# Side-chain edits in a minibinder against GlcG

The target was GlcG, a protein from Pseudomonadota, and the sequence used may represent one domain of it.

Target sequence: MLTLEDAQRISLAARNAAAENNWNVVIAVVDDGGHLVSLERMDGTQKGSVRIAEQKARTAIMFKRPTKAFEEAVLQGRPVFMTMPDVICLEGGVPLIRDGVYVGAIGVSGVKSSEDGIVAAQGAAALGA

The site combined helices, loops and a little strand, with charged residues lying beside nonpolar ones. The starting design was a 77-residue minibinder that met it with two helices.

Starting sequence: SNNFDEEYEELMESLANEFMDLLEKLLKKAKKGGNGPESKEKLAEMVVAVAAYMEKLIAMFAAEAEEEEEEEKKKKS

All structures and outcomes here were computed, and no binding was measured. Each step edited the baseline, the best design up to that point.

## Step 1: E18R and F19L

E18R with F19L was inferior by the score. Binder Glu18 had formed a salt bridge with target Lys56 and hydrogen bonds with Ser109 and Ser113, whereas binder Phe19 had no steady contact. The variant could not be placed reliably, perhaps because arginine set a positive charge against the lysine.

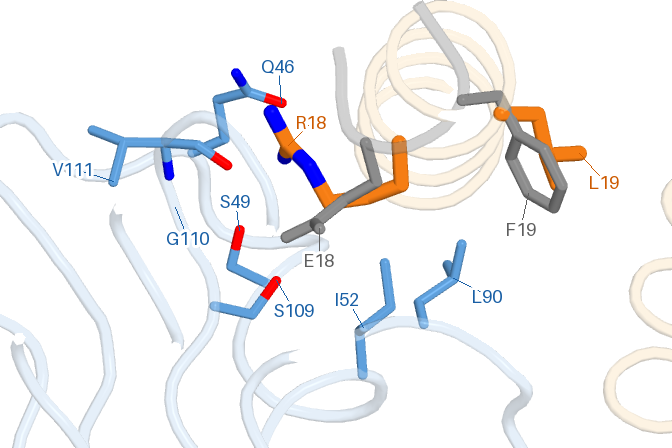
E18R and F19L near target Ile52, Leu90 and Ser109, with old side chains gray, new ones orange and target residues blue. In every panel, a dashed line is a polar contact in that particular model; the text counts only contacts that most of the models share.

## Step 2: K25D and E64D

By the score, K25D with E64D was inferior. Binder Lys25 had paired with target Glu71 and Glu91, and binder Glu64 with target Arg51. No dependable complex emerged. Aspartate at 25 would face two acids, a plausible source of repulsion.

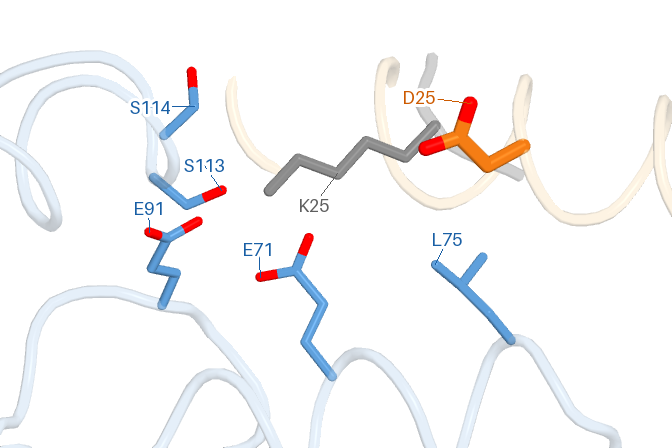
K25D with target Glu71, Leu75 and Glu91.

## Step 3: D21N and F61E

D21N and F61E gave a far inferior design by the score. Binder Asp21 had hydrogen-bonded to the backbone of target Ser113 and Ser114, while binder Phe61 rested on target Arg51 and Gln55. Losing a charged acceptor and an aromatic surface together left the binding mode uncertain.

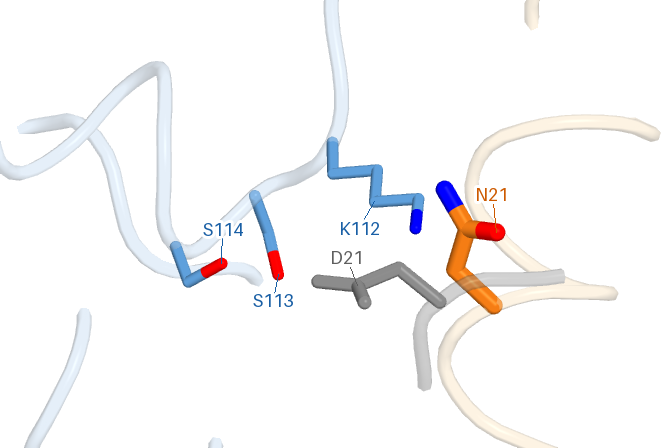
D21N with target Lys112, Ser113 and Ser114.

## Step 4: Y53K and E64D

Y53K with E64D was about level with the baseline, which was retained. Like the tyrosine, binder Lys53 lay against target Met82 and hydrogen-bonded to the backbone, now at Met84 and Val87 instead of Val87 and Cys89. The shorter binder Asp64 only grazed target Arg51. Its tolerance here suggested that K25D had been the greater problem in step 2.

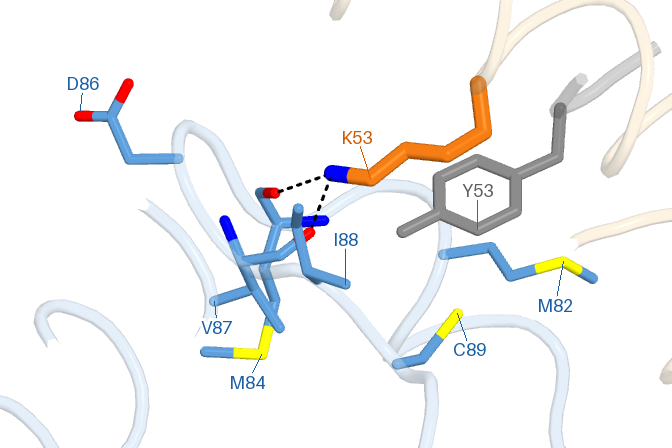
Y53K with target Met82, Met84, Val87 and Cys89.

## Step 5: L57E and F61V

The score rated L57E with F61V inferior. Binder Leu57 had covered target Ile88, next to the contact made by binder Phe61. The new placement was unreliable, possibly because a charge suited isoleucine poorly and valine lacked the ring's reach.

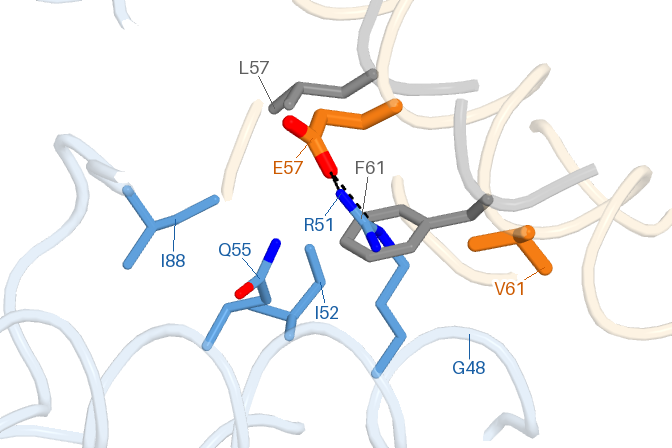
L57E and F61V with target Arg51, Gln55 and Ile88.

## Step 6: K25L and E68Q

K25L plus E68Q proved inferior by the score. The edits neutralized binder Lys25, partner to two target acids, and binder Glu68, partner to target Arg51. Neither replacement could form a salt bridge, which may explain why no convincing complex was predicted.

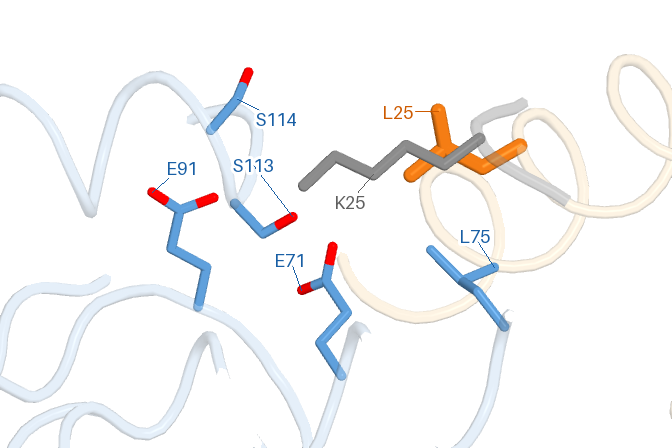
K25L with target Glu71, Leu75 and Glu91.

## Step 7: E18M and D21N

With E18M and D21N, the design was much inferior by the score. Both binder acids had bonded to the target region around Ser113, and without them the orientation was unresolved. Methionine offered neither the glutamate's charge nor its strong hydrogen bonding, though its separate effect was unknown.

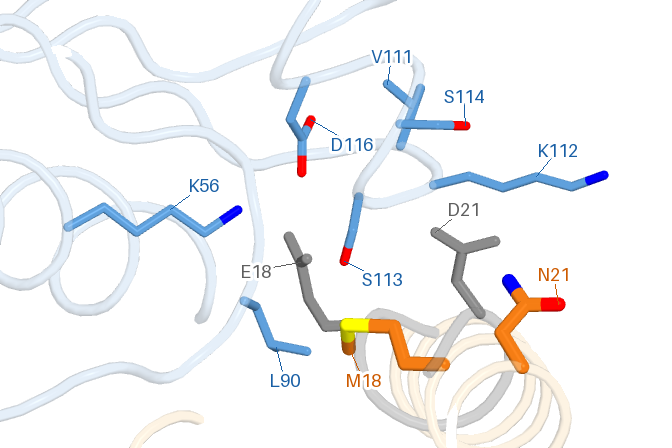
E18M and D21N with target Lys56, Lys112 and Ser113.

## Step 8: K29R and V50I

K29R with V50I was superior by the score and became the baseline. Binder Arg29 kept the lysine's contact with target Leu75 and added a salt bridge to Glu72. Binder Ile50, like the valine, sat against target Met82. Greater reach and a little more nonpolar bulk could each have helped.

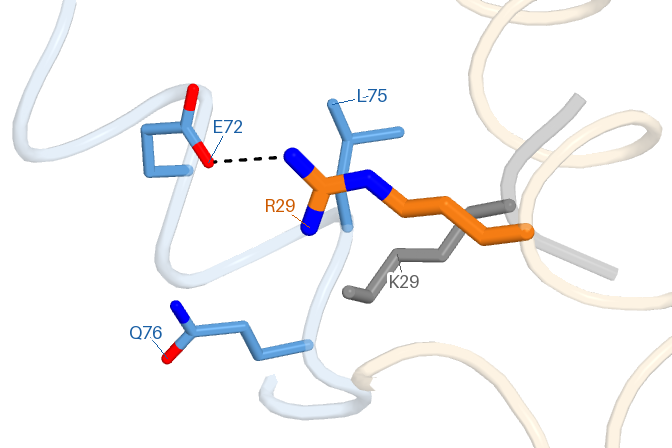
K29R with target Glu72, Leu75 and Gln76.

## Step 9: L11S and N17F

By the score, L11S with N17F was inferior. Binder Leu11 had lain against target Gly48, which serine scarcely reached. Binder Asn17 had only skirted target Gly110 to Lys112, while phenylalanine settled on Gln46. That new contact apparently did not compensate.

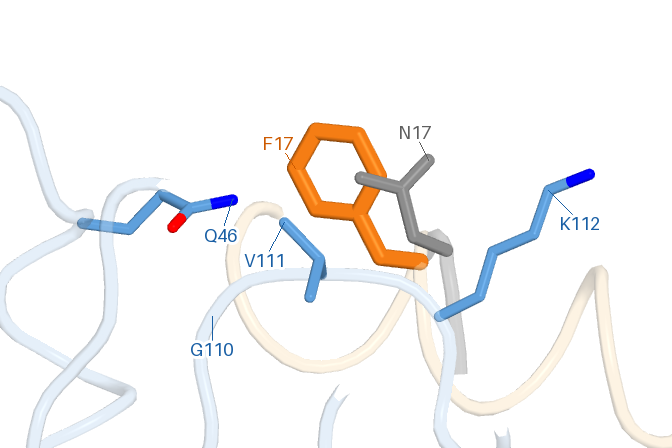
N17F with target Gln46, Gly110 and Lys112.

## Step 10: M46E and E68F

M46E and E68F made the design far inferior by the score. Binder Met46 had touched target Gly77, and binder Glu68 had paired with target Arg51. Neither replacement held a lasting contact, consistent with putting a charge where packing was needed and a ring where charge was needed.

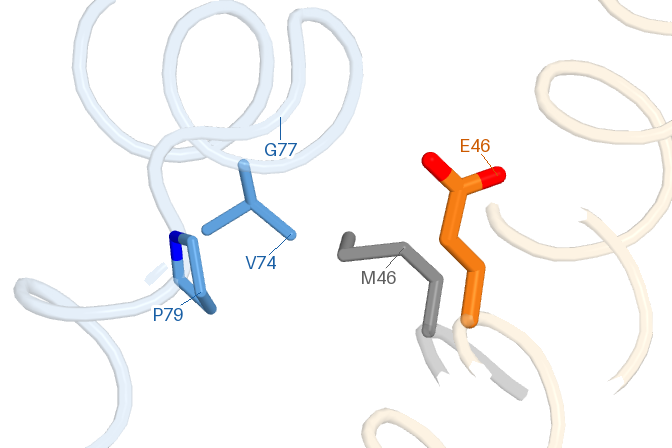
M46E with target Val74, Gly77 and Pro79.

## Step 11: L11R and L22Y

The score judged L11R with L22Y greatly inferior. Binder Leu11 had met target Gly48, and binder Leu22 had nestled against target Glu71 and Leu75. The prediction found no trustworthy arrangement. Arginine may have been repelled by nearby target Arg51, or tyrosine may have been too bulky.

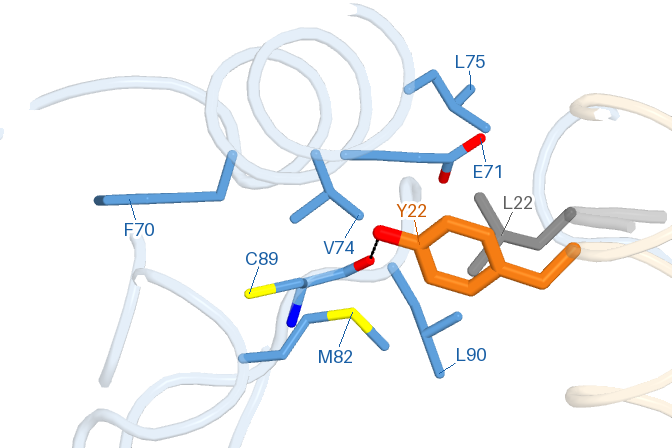
L22Y with target Glu71, Val74, Leu75 and Leu90.

## Step 12: M46E and E68W

M46E with E68W was far inferior by the score. The binder gave up the same contacts with target Gly77 and Arg51 as in step 10, and this time its position became doubtful. Because both steps shared M46E, neither isolated the cost of an aromatic at 68.

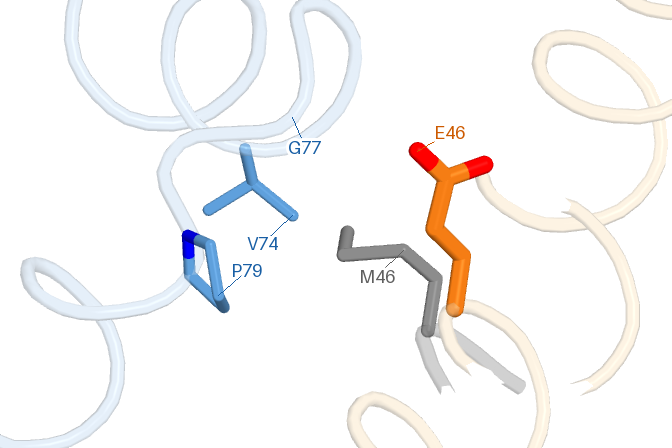
M46E beside target Val74, Gly77 and Pro79.

## Step 13: L15H and F61Q

Combining L15H and F61Q gave a much inferior result by the score. Binder Leu15 and Phe61 had both covered target Ile52, one from each helix. Polar replacements probably weakened this shared hydrophobic patch, and no reliable docking remained.

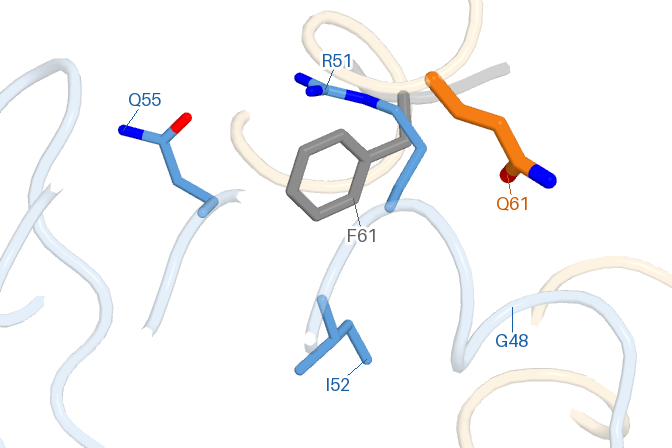
F61Q with target Arg51, Ile52 and Gln55.

## Step 14: A49L and A65I

By the score, A49L with A65I was superior, and both edits were carried forward. The binder's alanines had hardly reached the target. Leu49 now packed against target Pro79, and Ile65 against target Arg51, whose long side chain offers nonpolar surface. Both seemed to fill spare room, although contacts also shifted along the first helix.

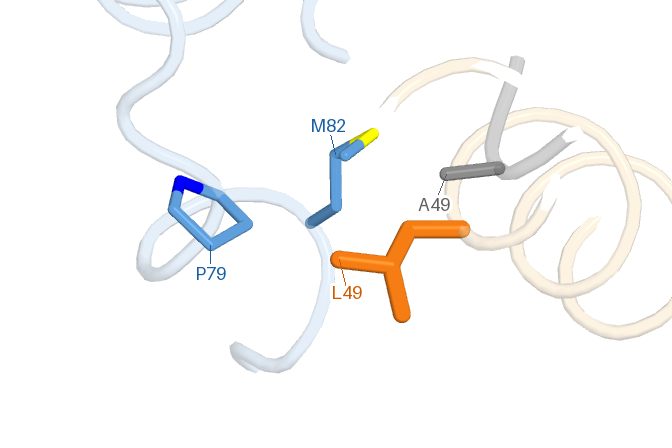
A49L with target Pro79 and Met82.

## Step 15: L49A and I65S

L49A with I65S was far inferior by the score. Binder Ala49 and Ser65 only brushed target Pro79 and Arg51, and several first-helix contacts gained in step 14 disappeared. This supported the value of bulk without separating the two positions.

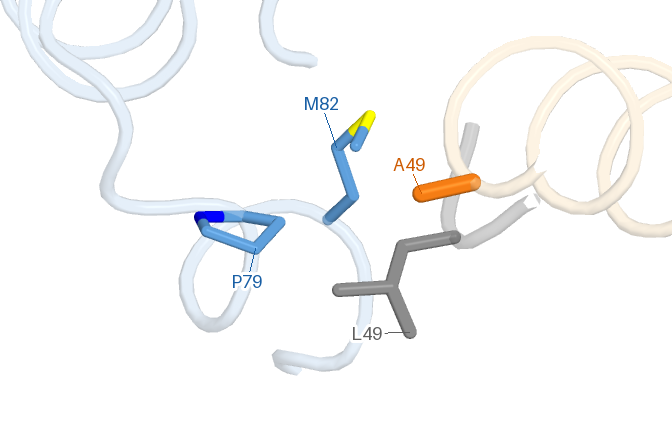
L49A with target Pro79 and Met82.

## Step 16: L22F and K25E

The score placed L22F with K25E as greatly inferior. Binder Phe22 reached target Val74 but lost the leucine's contact with Leu90. Binder Glu25 still touched target Leu75 but lost the salt bridges to Glu71 and Glu91 and a hydrogen bond to Ser113. As in step 2, charge reversal was a likely culprit.

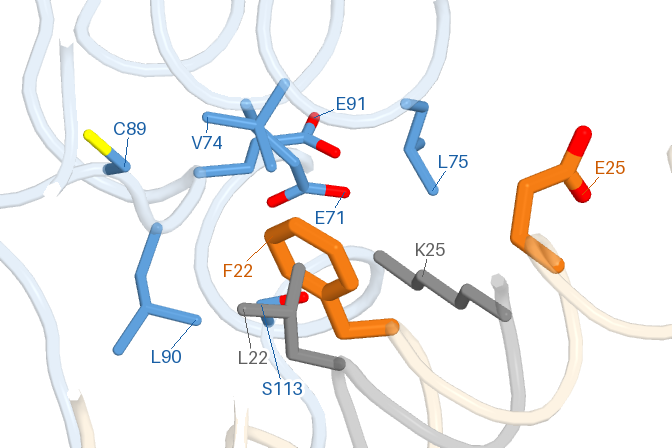
L22F and K25E with target Glu71, Leu75, Leu90 and Glu91.

## Step 17: L49R and L57F

L49R and L57F together were inferior by the score. Binder Arg49 still lay on target Pro79, and binder Phe57 added target Gln55 to the existing Ile88 contact. However, binder Met60, Phe61 and Glu64 lost contacts with target Gln55, Ile52 and Arg58, respectively. The larger ring may have displaced its neighbours.

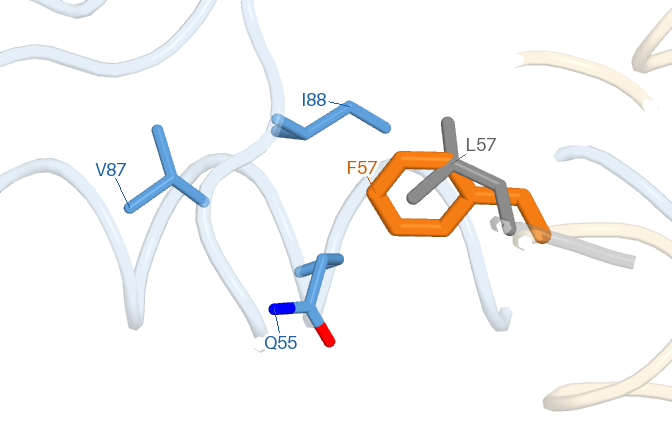
L57F with target Gln55, Val87 and Ile88.

## Step 18: S14A and E68D

S14A with E68D was superior by the score and formed the next baseline. Binder Ala14 stayed against target Gln46 and Gly48 but lacked the serine's hydrogen bonds, while binder Asp68 preserved the salt bridge to target Arg51. The contacts did not explain the gain, though alanine's preference for helices may have contributed.

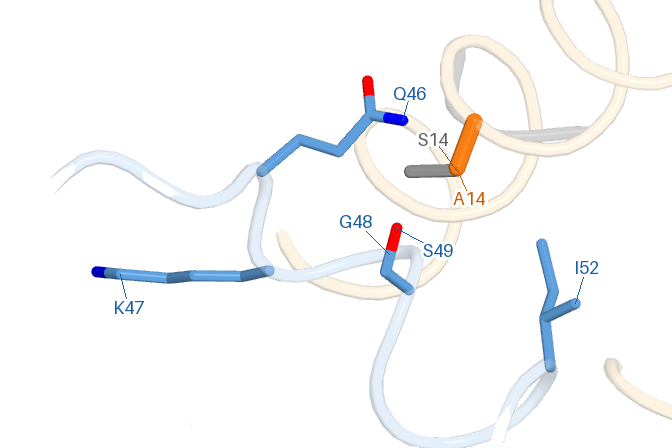
S14A with target Gln46, Gly48 and Ser49.

## Step 19: A14Y and N35H

By the score, A14Y with N35H was far inferior. Binder Tyr14 reached beyond the alanine's contacts to hydrogen-bond with target Ser109 and Asp116, while binder Glu18 lost its links to target Lys56 and Ser109. Binder His35, like the asparagine, only grazed target Leu75 and Gln76. Tyrosine probably intruded on a more valuable polar network.

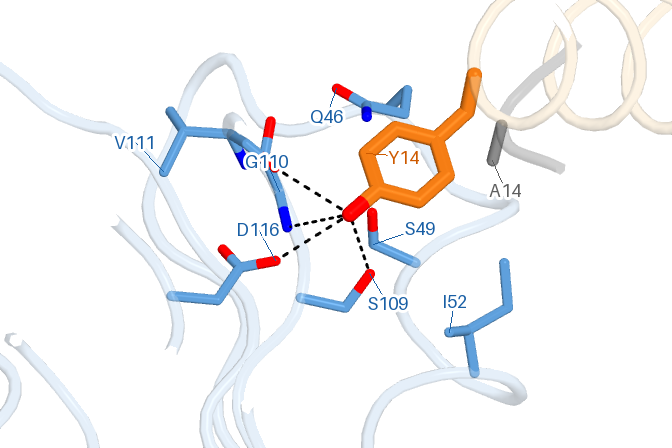
A14Y with target Ile52, Ser109 and Asp116.

## What the predictions favored

The best design came from step 18 and carried S14A, K29R, A49L, V50I, A65I and E68D. It was far superior to the start by the score, with a confidently predicted interface.

Final sequence: SNNFDEEYEELMEALANEFMDLLEKLLKRAKKGGNGPESKEKLAEMVVLIAAYMEKLIAMFAAEIEEDEEEEKKKKS

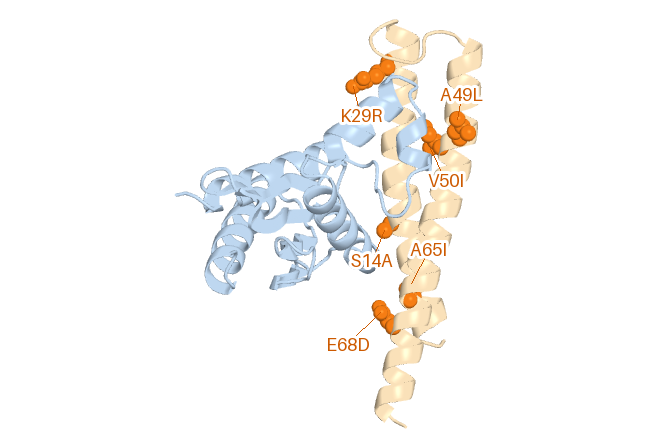
The final complex, with the target pale blue, the binder pale orange and side chains changed from the start as orange spheres.

Because edits came in pairs, preferences at single positions remained inferences. The predictions favored matched charges: acids at binder positions 18 and 68 for target Lys56 and Arg51, Asp21 beside target Ser113, and bases at binder positions 25 and 29 for target Glu71, Glu91 and Glu72.

They also favored nonpolar cover, with binder Leu15 and Phe61 on target Ile52, Leu22 on target Leu75, and Leu57 on target Ile88. Binder Met46, Leu49 and Ile50 suited the target's Val74, Pro79 and Met82 patch, and binder Ile65 suited the flank of target Arg51. Binder position 14 did best small, while lysine at 53 and aspartate at 64 were tolerated together.

The changes to avoid were removing or reversing the charges at binder positions 18, 21, 25 and 68, making the nonpolar contacts polar, and adding rings at 14, 22 or 57, where new contacts came with the loss of established ones.